# Editing a nanobody against a cyanobacterial PemK-like protein

The target is a PemK-like protein from Cyanobacteriota: MTTILPGEFWVAELPFTSGKISKKRPVLVLWLDGQDVVVAAVTSAKPRSRMDIELEDWAASGLRVASTVRLSRLDCLETSLLLGKIGQISPSDAETVKEIWDLEIKPQF

The starting nanobody, numbered sequentially along its chain, was: DVQLQESGGGLVQAGGSLRLSCAASGSIDGLLDVGWWRQAPGKEREFVARIDWDGIIELADSVKGRFTISIDSAENTLALQMNRLKPEDTAVYYCFAWNGDDYWGQGTQVTVSS

Here is the predicted structure of the unmutated complex.
């Protein structure tokens, strides 16, 4: 029985990739809502906005590439699209994610 | 479970070229990180090159300008083109893949004679 917890990194299958087949990519689990999970995209690219958090402890978190969490790229997925656990966000990286969330992630209306 | 099999190793003179290939049992496009590592006798395994899930290529500084990594989706193979080889490139070269779990090939010997 596989349990998904907030703060974990998972391999996700995104079925609506632009123009082609679905692609697998890492995501950070933010929270669960029944059979759904809200996730933030993980990229290997450098931060491009104030909503991007470059992970300090990516290797200890189970990622194999220096990685950035994009809070501007949220998705709600069925939990069945989370294919395998990579690891868990470090306490210090989690603090940074929470800070940026609190400052930046809000409706503009 | 992904199985990886390298080929293309061998003996080559300094300044020469070699092309390594890695065949995967599952779709290479479904892997998050694919690449090449190498291990010389008496040394730790070291990074050579990777392609990640965003398509970003990274090469070790020691091989930049000489090695090229690519995926052939039609053949479902990962390739490493090695040019201007040096004796210091002598090592066993391992194909590596990551999808949350690590997968390693058996390795192929590359020997560069001076």
């Amino acid at each position: 029985m596989t349990t998904i917890l907030p703060g974990e990194f998972w391999v996700a299958e995104l079925p609506f990739t632009s123009g082609k087949i679905s692609k697998k990519r890492p995501v950070l689990v933010l929270w669960l809502d029944g059979q759904d999970v809200v996730v933030a995209a993980v990229t290997s690219a450098k931060p491009r906005s104030r909503m991007d958090i470059e992970l300090e402890d990516w290797a200890a978190s189970g990622l194999r590439v220096a990685s950035t969490v994009r809070l501007s790229r949220l998705d709600c997925l069925e939990t069945s699209l989370l294919l395998g656990k990579i690891g868990q966000i470090s306490p210090s990286d989690a603090e940074t994610v929470k800070e940026i969330w609190d400052l930046e992630i809000k409706p503009q209306f | 479970d992904v199985q990886l099999q390298e080929s293309g190793g061998g003996l080559v003179q300094a300044g020469g070229s070699l092309r390594l290939s890695c065949a995967a049992s599952g779709s290479i496009d479904g892997l998050l990180d694919v690449g090449w590592w190498r291990q010389a006798p008496g040394k730790e395994r070291e990074f050579v090159a990777r392609i990640d899930w965003d398509g970003i290529i990274e090469l070790a500084d020691s091989v930049k300008g000489r090695f090229t990594i690519s995926i052939d989706s039609a053949e479902n193979t990962l390739a490493l083109q090695m040019n201007r080889l040096k004796p210091e490139d002598t090592a066993v070269y391992y194909c590596f893949a990551w999808n949350g779990d690590d997968y390693w090939g058996q390795g192929t010997q590359v020997t560069v004679s001076s």

All structures and binding changes here are computed predictions, not experimental measurements.

## 1. Asp52 to Leu

Changing the nanobody's Asp52 to Leu, in CDR2, made predicted affinity fall steeply against the starting design, our initial reference. Asp52 had formed a hydrogen bond with the target's Ser44, and the variant could not be placed on the target with confidence. Leucine is similar in size but cannot make that bond, which suggests that polarity mattered here.

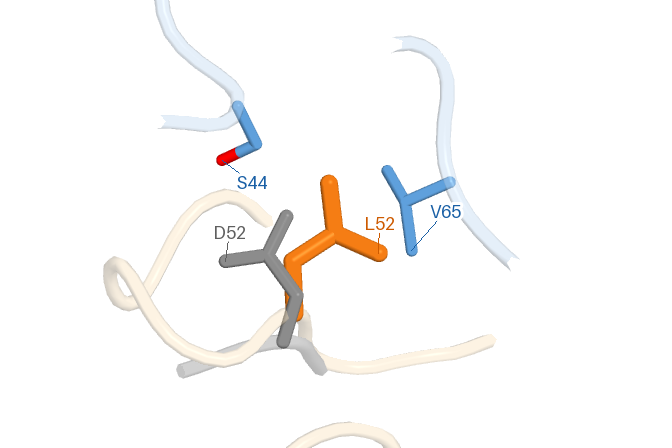
Asp52 (old, gray) to Leu (new, orange) near the target's Ser44 and Val65 (blue), with the variant overlaid on the earlier pose. Throughout, dashed lines are the polar contacts of just the one model drawn; the text counts only contacts that most of the models share.

## 2. Gly30 to Thr

With Gly30 edited to Thr in CDR1, the variant came out behind in the prediction. Both residues only grazed the target's Lys24, and the binder's Asp102 even gained contact with the target's Arg64. The contacts do not explain the loss, though the loop may have needed glycine's flexibility.

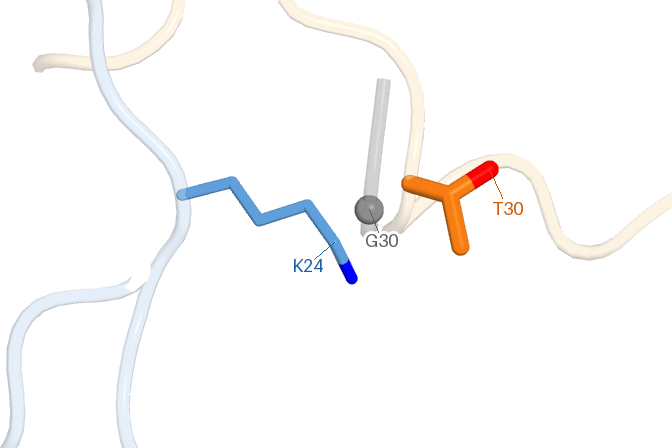
Gly30 to Thr, beside the target's Lys24.

## 3. Ile56 to Lys

Editing Ile56 to Lys in CDR2 sent predicted affinity sharply down. Isoleucine had rested against the target's Ser44 and Ala45, while the lysine variant had no reliable binding position. A flexible, charged chain was probably a poor cover for these small, uncharged residues.

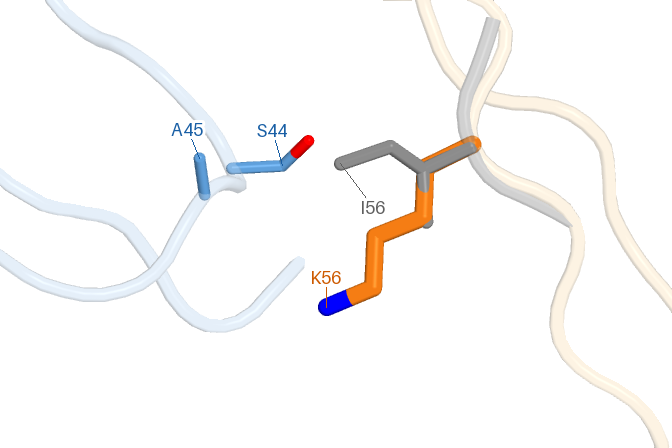
Ile56 to Lys, superimposed on the earlier pose with the target's Ser44 and Ala45.

## 4. Arg50 to Lys

The Arg50 to Lys variant, also in CDR2, finished far behind in the prediction. Arginine had lain against the target's Val65, and with lysine the modelled complex became uncertain. Since both are positive, arginine's reach or flat guanidinium group may have supplied something that charge alone could not.

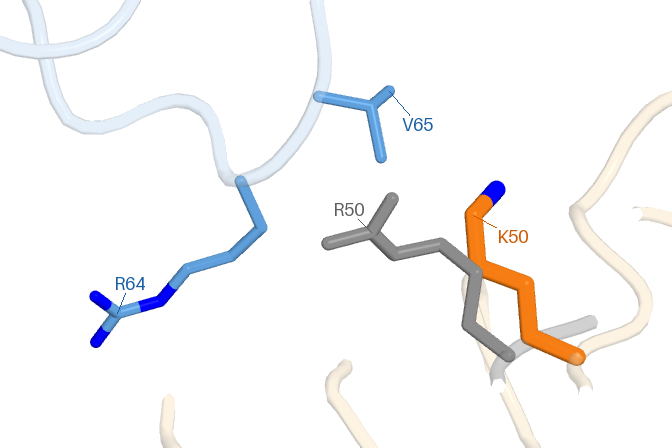
Arg50 to Lys, with the target's Arg64 and Val65.

## 5. Phe96 to Leu

Predicted affinity fell when Phe96, at the base of CDR3, was edited to Leu. Both side chains met the target's Arg64, but the binder's Asp33 lost its contact with the target's Val65. An aromatic ring offers arginine a broad face that leucine lacks, and it may also have supported neighboring binder residues.

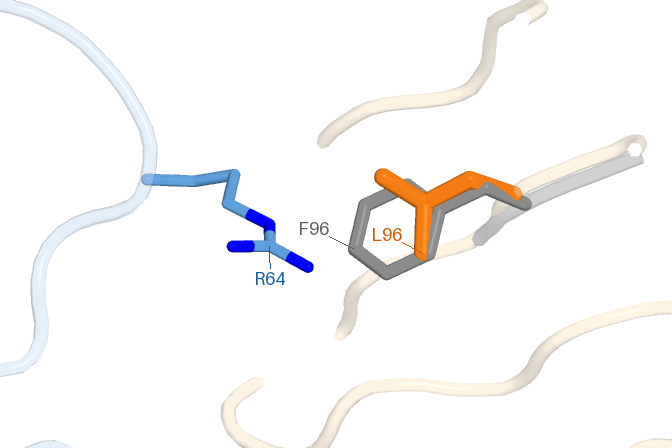
Phe96 to Leu, next to the target's Arg64.

## 6. Leu32 to Phe

Leu32 to Phe, in CDR1, brought a large fall in predicted affinity. Leucine had nestled among the target's Val11, Lys24, Arg25 and Pro26, and no dependable arrangement emerged with phenylalanine. The edit kept the position hydrophobic, so the ring's size or shape was the likely problem.

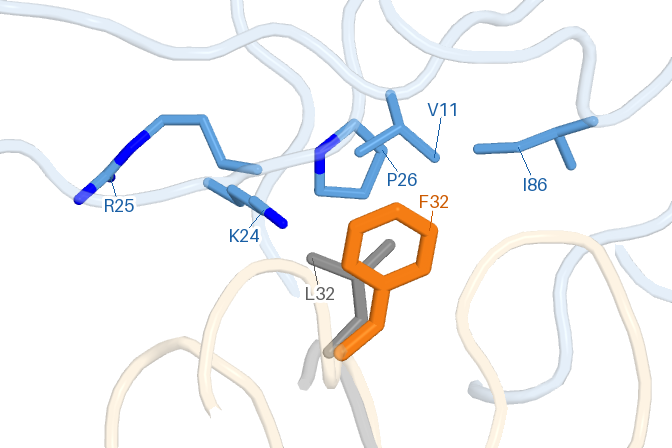
Leu32 to Phe, overlaid on the earlier pose among the target's Val11, Lys24, Arg25, Pro26 and Ile86.

## 7. Leu32 to Asp

Changing Leu32 to Asp left the variant well behind in the prediction, by a large margin. Leucine's contacts gave way to an uncertain placement. The target's Lys24 and Arg25 might seem to invite an acid, but with Val11 and Pro26 alongside, this patch apparently called for a nonpolar partner.

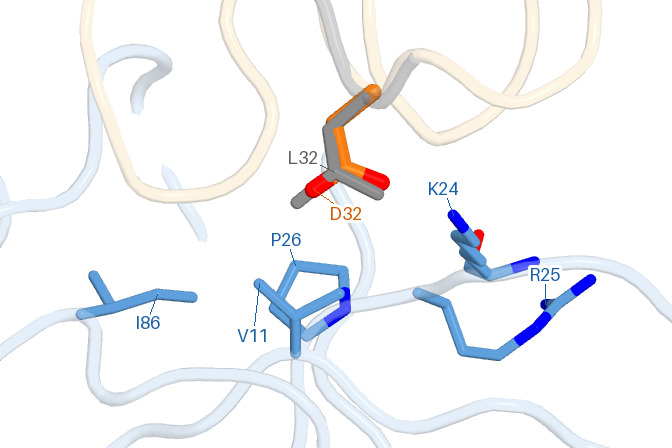
Leu32 to Asp, set on the earlier pose with the target's Val11, Lys24, Arg25, Pro26 and Ile86.

## 8. Trp53 to Tyr

Editing Trp53 to Tyr in CDR2 raised predicted affinity, and this variant became the reference. Tryptophan had lain against the target's Arg25, Pro26, Val42, Thr43, Ser44 and Val65, with a hydrogen bond to the Val42 backbone. Tyrosine gave up that bond and the Arg25 contact but kept the rest, adding hydrogen bonds to Ser67 and the backbone of Thr43 and Ser44.

Nearby, the binder's Asp52 gained contact with the target's Val65, while Asp33 drew away from it. A smaller ring with a hydroxyl plausibly suited this mix of nonpolar surface and polar groups.

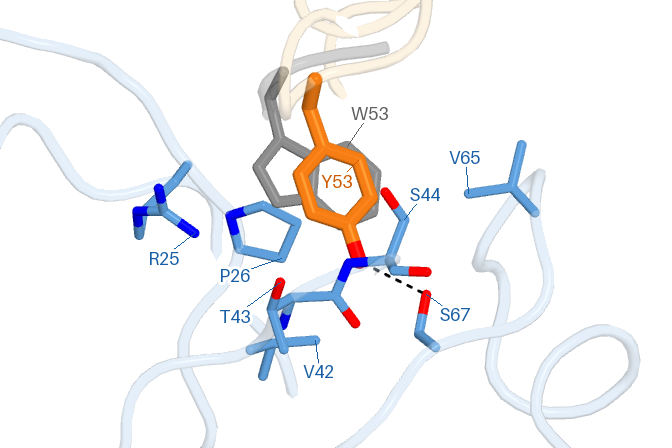
Trp53 to Tyr, among the target's Arg25, Pro26, Val42, Thr43, Ser44, Val65 and Ser67.

## 9. Leu32 to Tyr

Against the new reference, Leu32 to Tyr lowered predicted affinity drastically. Leucine had fitted against the target's Val11, Lys24 and Pro26. Tyrosine merely brushed Arg25, and the nanobody adopted a different orientation. As with phenylalanine, the ring seemed unable to occupy leucine's place.

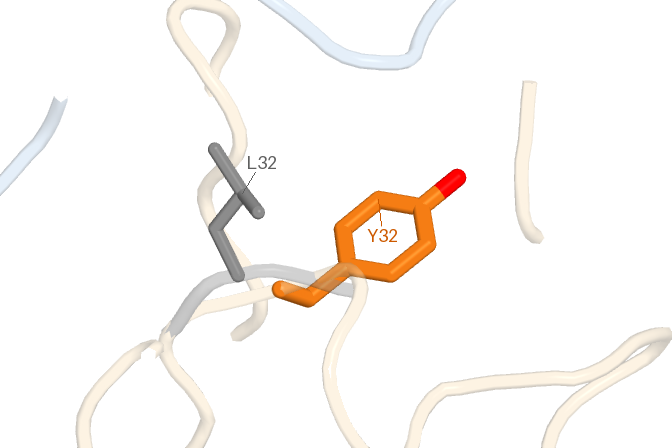
Leu32 to Tyr, with the previous binder overlaid on the new pose and no target residue near enough to draw.

## 10. Arg50 to Pro

With Arg50 edited to Pro, the variant came out far behind in the prediction. Arginine's contact with the target's Val65 was replaced by a glancing one with Lys23. The nanobody shifted, and its Asp54 no longer nestled against the target's Thr43. Like lysine, proline lacks the guanidinium group, and it may also have distorted the local backbone.

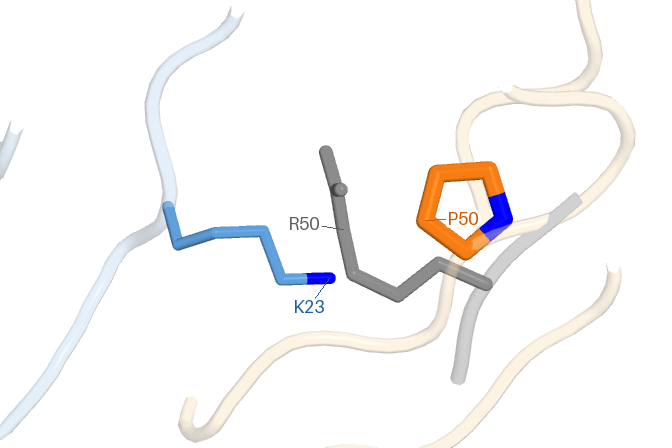
Arg50 to Pro near the target's Lys23, with the previous binder superimposed on the new pose.

## 11. Trp98 to Asp

Trp98 to Asp, in CDR3, caused predicted affinity to fall. Tryptophan had covered the target's Leu63, Arg64 and Ile86. Aspartate instead formed a salt bridge with Arg25, in a different binding arrangement. That charge pair apparently did not repay the loss of a broad hydrophobic contact.

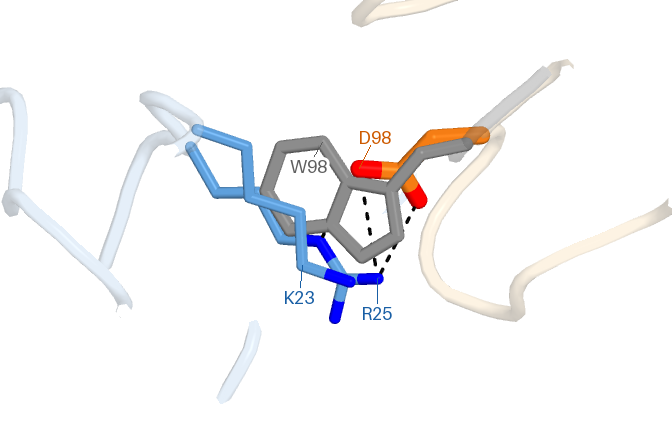
Trp98 to Asp near the target's Lys23 and Arg25, with the previous binder overlaid on the new pose.

## 12. Asp52 to Tyr

Predicted affinity dropped heavily on editing Asp52 to Tyr. Aspartate had bonded to the target's Ser44 and touched Val65, whereas the variant's position was unreliable. Tyrosine can hydrogen-bond, but at a much longer reach. Together with the leucine result, this suggested a need for a short polar side chain.

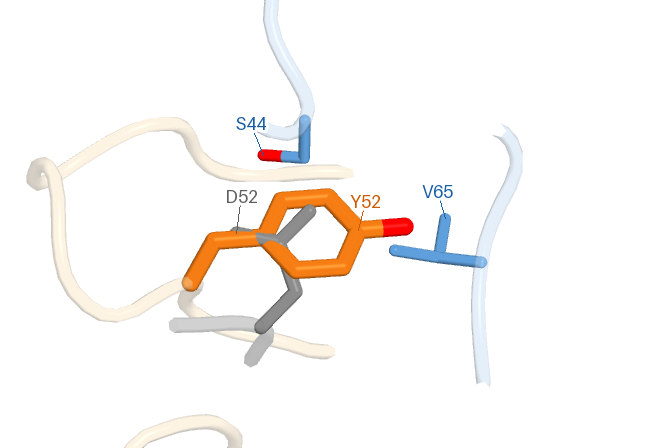
Asp52 to Tyr, with the target's Ser44 and Val65.

## 13. Tyr53 to Ile

Changing Tyr53 to Ile put the variant far behind in the prediction. Tyrosine had spanned the target's Pro26, Val42 to Ser44, and Val65, and had bonded to the backbone and Ser67. With isoleucine, no convincing complex emerged. Tryptophan and tyrosine both offer a flat ring and a hydrogen-bonding group, so hydrophobicity alone was probably insufficient.

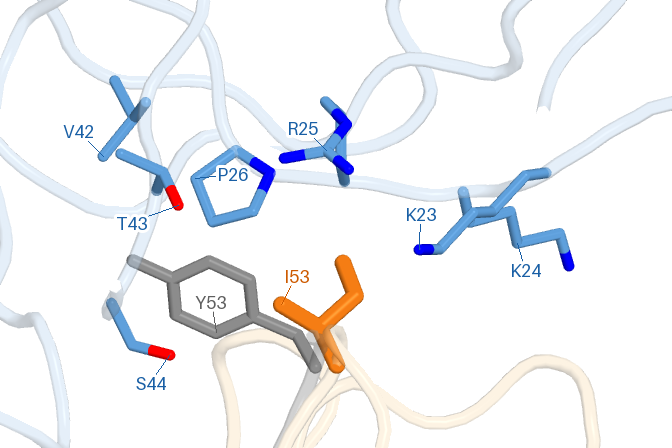
Tyr53 to Ile, laid over the earlier pose with the target's Lys23 to Pro26 and Val42 to Ser44.

## 14. Asp33 to Glu

Asp33 to Glu, in CDR1, lowered predicted affinity. Aspartate had only skimmed the target's Arg64 and Val65, while the longer glutamate reached Arg64 and formed a salt bridge. The binder's Tyr53 also lost its bond to the target's Thr43 backbone. These contacts do not settle the cause, but an exposed salt bridge can be worth little once its partners must shed water.

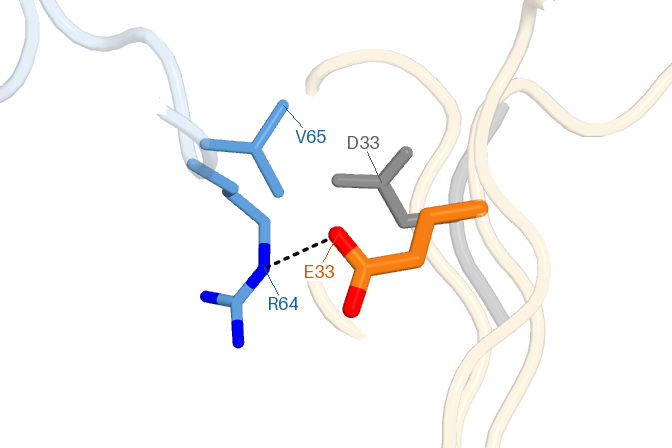
Asp33 to Glu, beside the target's Arg64 and Val65.

## 15. Leu32 to Trp

The Leu32 to Trp variant showed a steep fall in predicted affinity. In place of leucine's fit against the target's Val11, Lys24 and Pro26, there was no trustworthy docking position. Every aromatic tried here had now fared poorly, consistent with a site too tight for a ring.

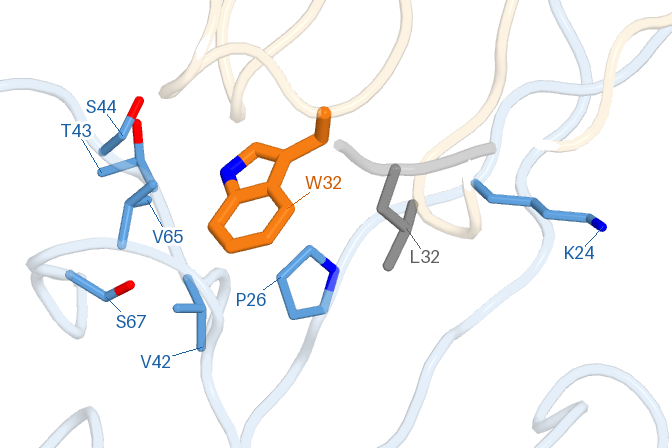
Leu32 to Trp, with the target's Lys24, Pro26, Val42, Thr43, Ser44, Val65 and Ser67.

## 16. Asp33 to Val

Editing Asp33 to Val brought the variant out ahead in the prediction, and it became the reference, keeping Tyr53. Where aspartate had made only faint contact, valine settled against the target's Val65. A small nonpolar group probably suited that neighbor better than either acid.

The gain came even though the binder's Tyr53 lost contact with the target's Val42 and its bonds to the Thr43 and Ser44 backbone. Losing the Thr43 bond was therefore unlikely to be the whole explanation for the glutamate result.

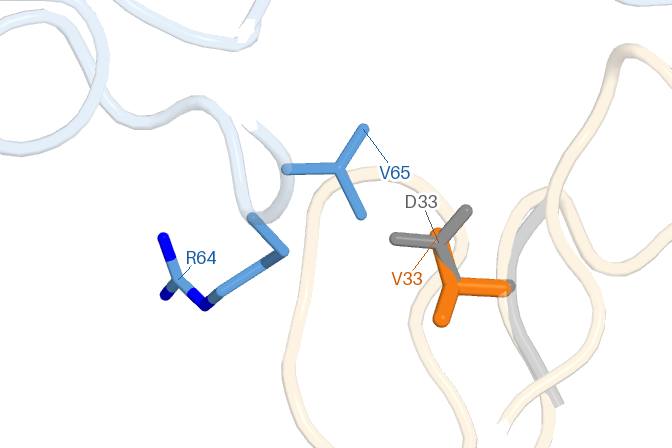
Asp33 to Val, next to the target's Arg64 and Val65.

## 17. Asp54 to Glu

Predicted affinity rose with Asp54 edited to Glu in CDR2, and the edit was kept alongside Val33 and Tyr53. Both acids formed a salt bridge with the target's Arg25 and a hydrogen bond with Thr43. Glutamate gave up aspartate's snug contact with Thr43 and its bonds to Ser44, resting against Ser44 instead.

The binder's Tyr53 gained contact with the target's Arg25 and recovered its Ser44 backbone bond, while losing its packing against Ser44 and Val65 and its bond to Ser67. The longer acid may have let the loop sit more comfortably, though these mixed changes point to no single cause.

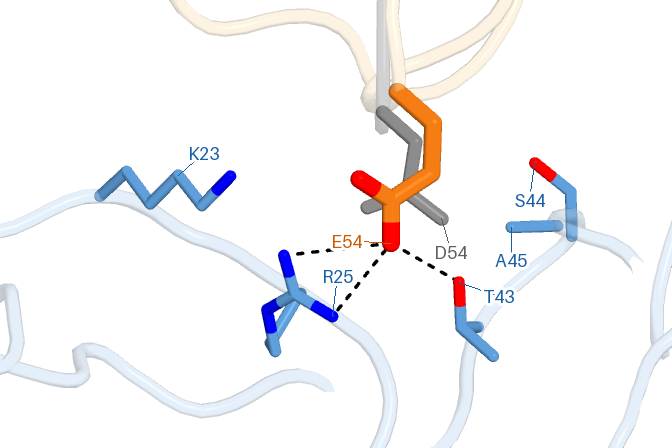
Asp54 to Glu, among the target's Lys23, Arg25, Thr43, Ser44 and Ala45.

## The resulting design

The best design combined Trp53 to Tyr, Asp33 to Val and Asp54 to Glu. It came out far ahead of the start in the prediction, with a confidently modelled interface.

Its sequence was: DVQLQESGGGLVQAGGSLRLSCAASGSIDGLLVVGWWRQAPGKEREFVARIDYEGIIELADSVKGRFTISIDSAENTLALQMNRLKPEDTAVYYCFAWNGDDYWGQGTQVTVSS

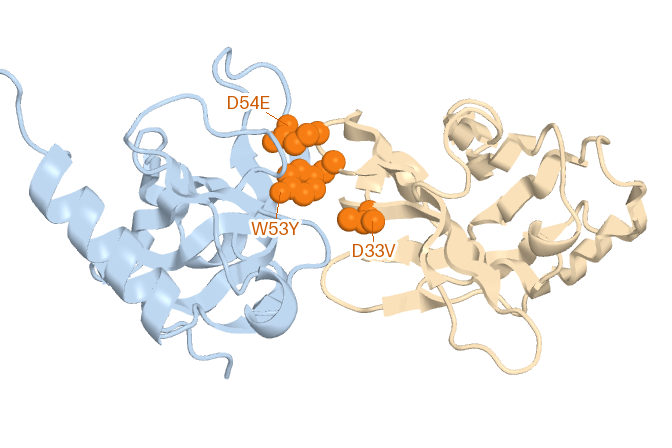
The whole final complex, with the target pale blue, the binder pale orange and the side chains that differ from the start as orange spheres.

## What this target wants from a binder

The predictions favored a CDR2 closely matched to the target's Arg25, Pro26 and Thr43 to Ala45. That meant a short polar Asp52 bonding to Ser44, a ring able to hydrogen-bond at 53, preferably Tyr, and an acid at 54 pairing with Arg25, preferably Glu. Nonpolar Ile56 covered Ser44 and Ala45, while Arg50 lay against Val65.

In CDR1, they favored the compact, nonpolar Leu32 against the target's Val11, Lys24 and Pro26, and Gly over Thr at 30. Val did better than either acid at 33, although it was not among the main contacts in the final model. In CDR3, they favored aromatic surfaces, with Phe96 against the target's Arg64 and Trp98 across Leu63, Arg64 and Ile86. The binder's Asp102 also paired with Arg64, but was never edited.

The predictions argued against rings or an acid at binder position 32, Leu or Tyr at 52, Lys or Pro at 50, and Lys at 56. They also disfavored giving up the rings at 53, 96 and 98. Although this face of the target is rich in arginine and lysine, both variants whose edited residue made a new salt bridge came out behind, so matching local shape appeared to count for more than adding charge pairs.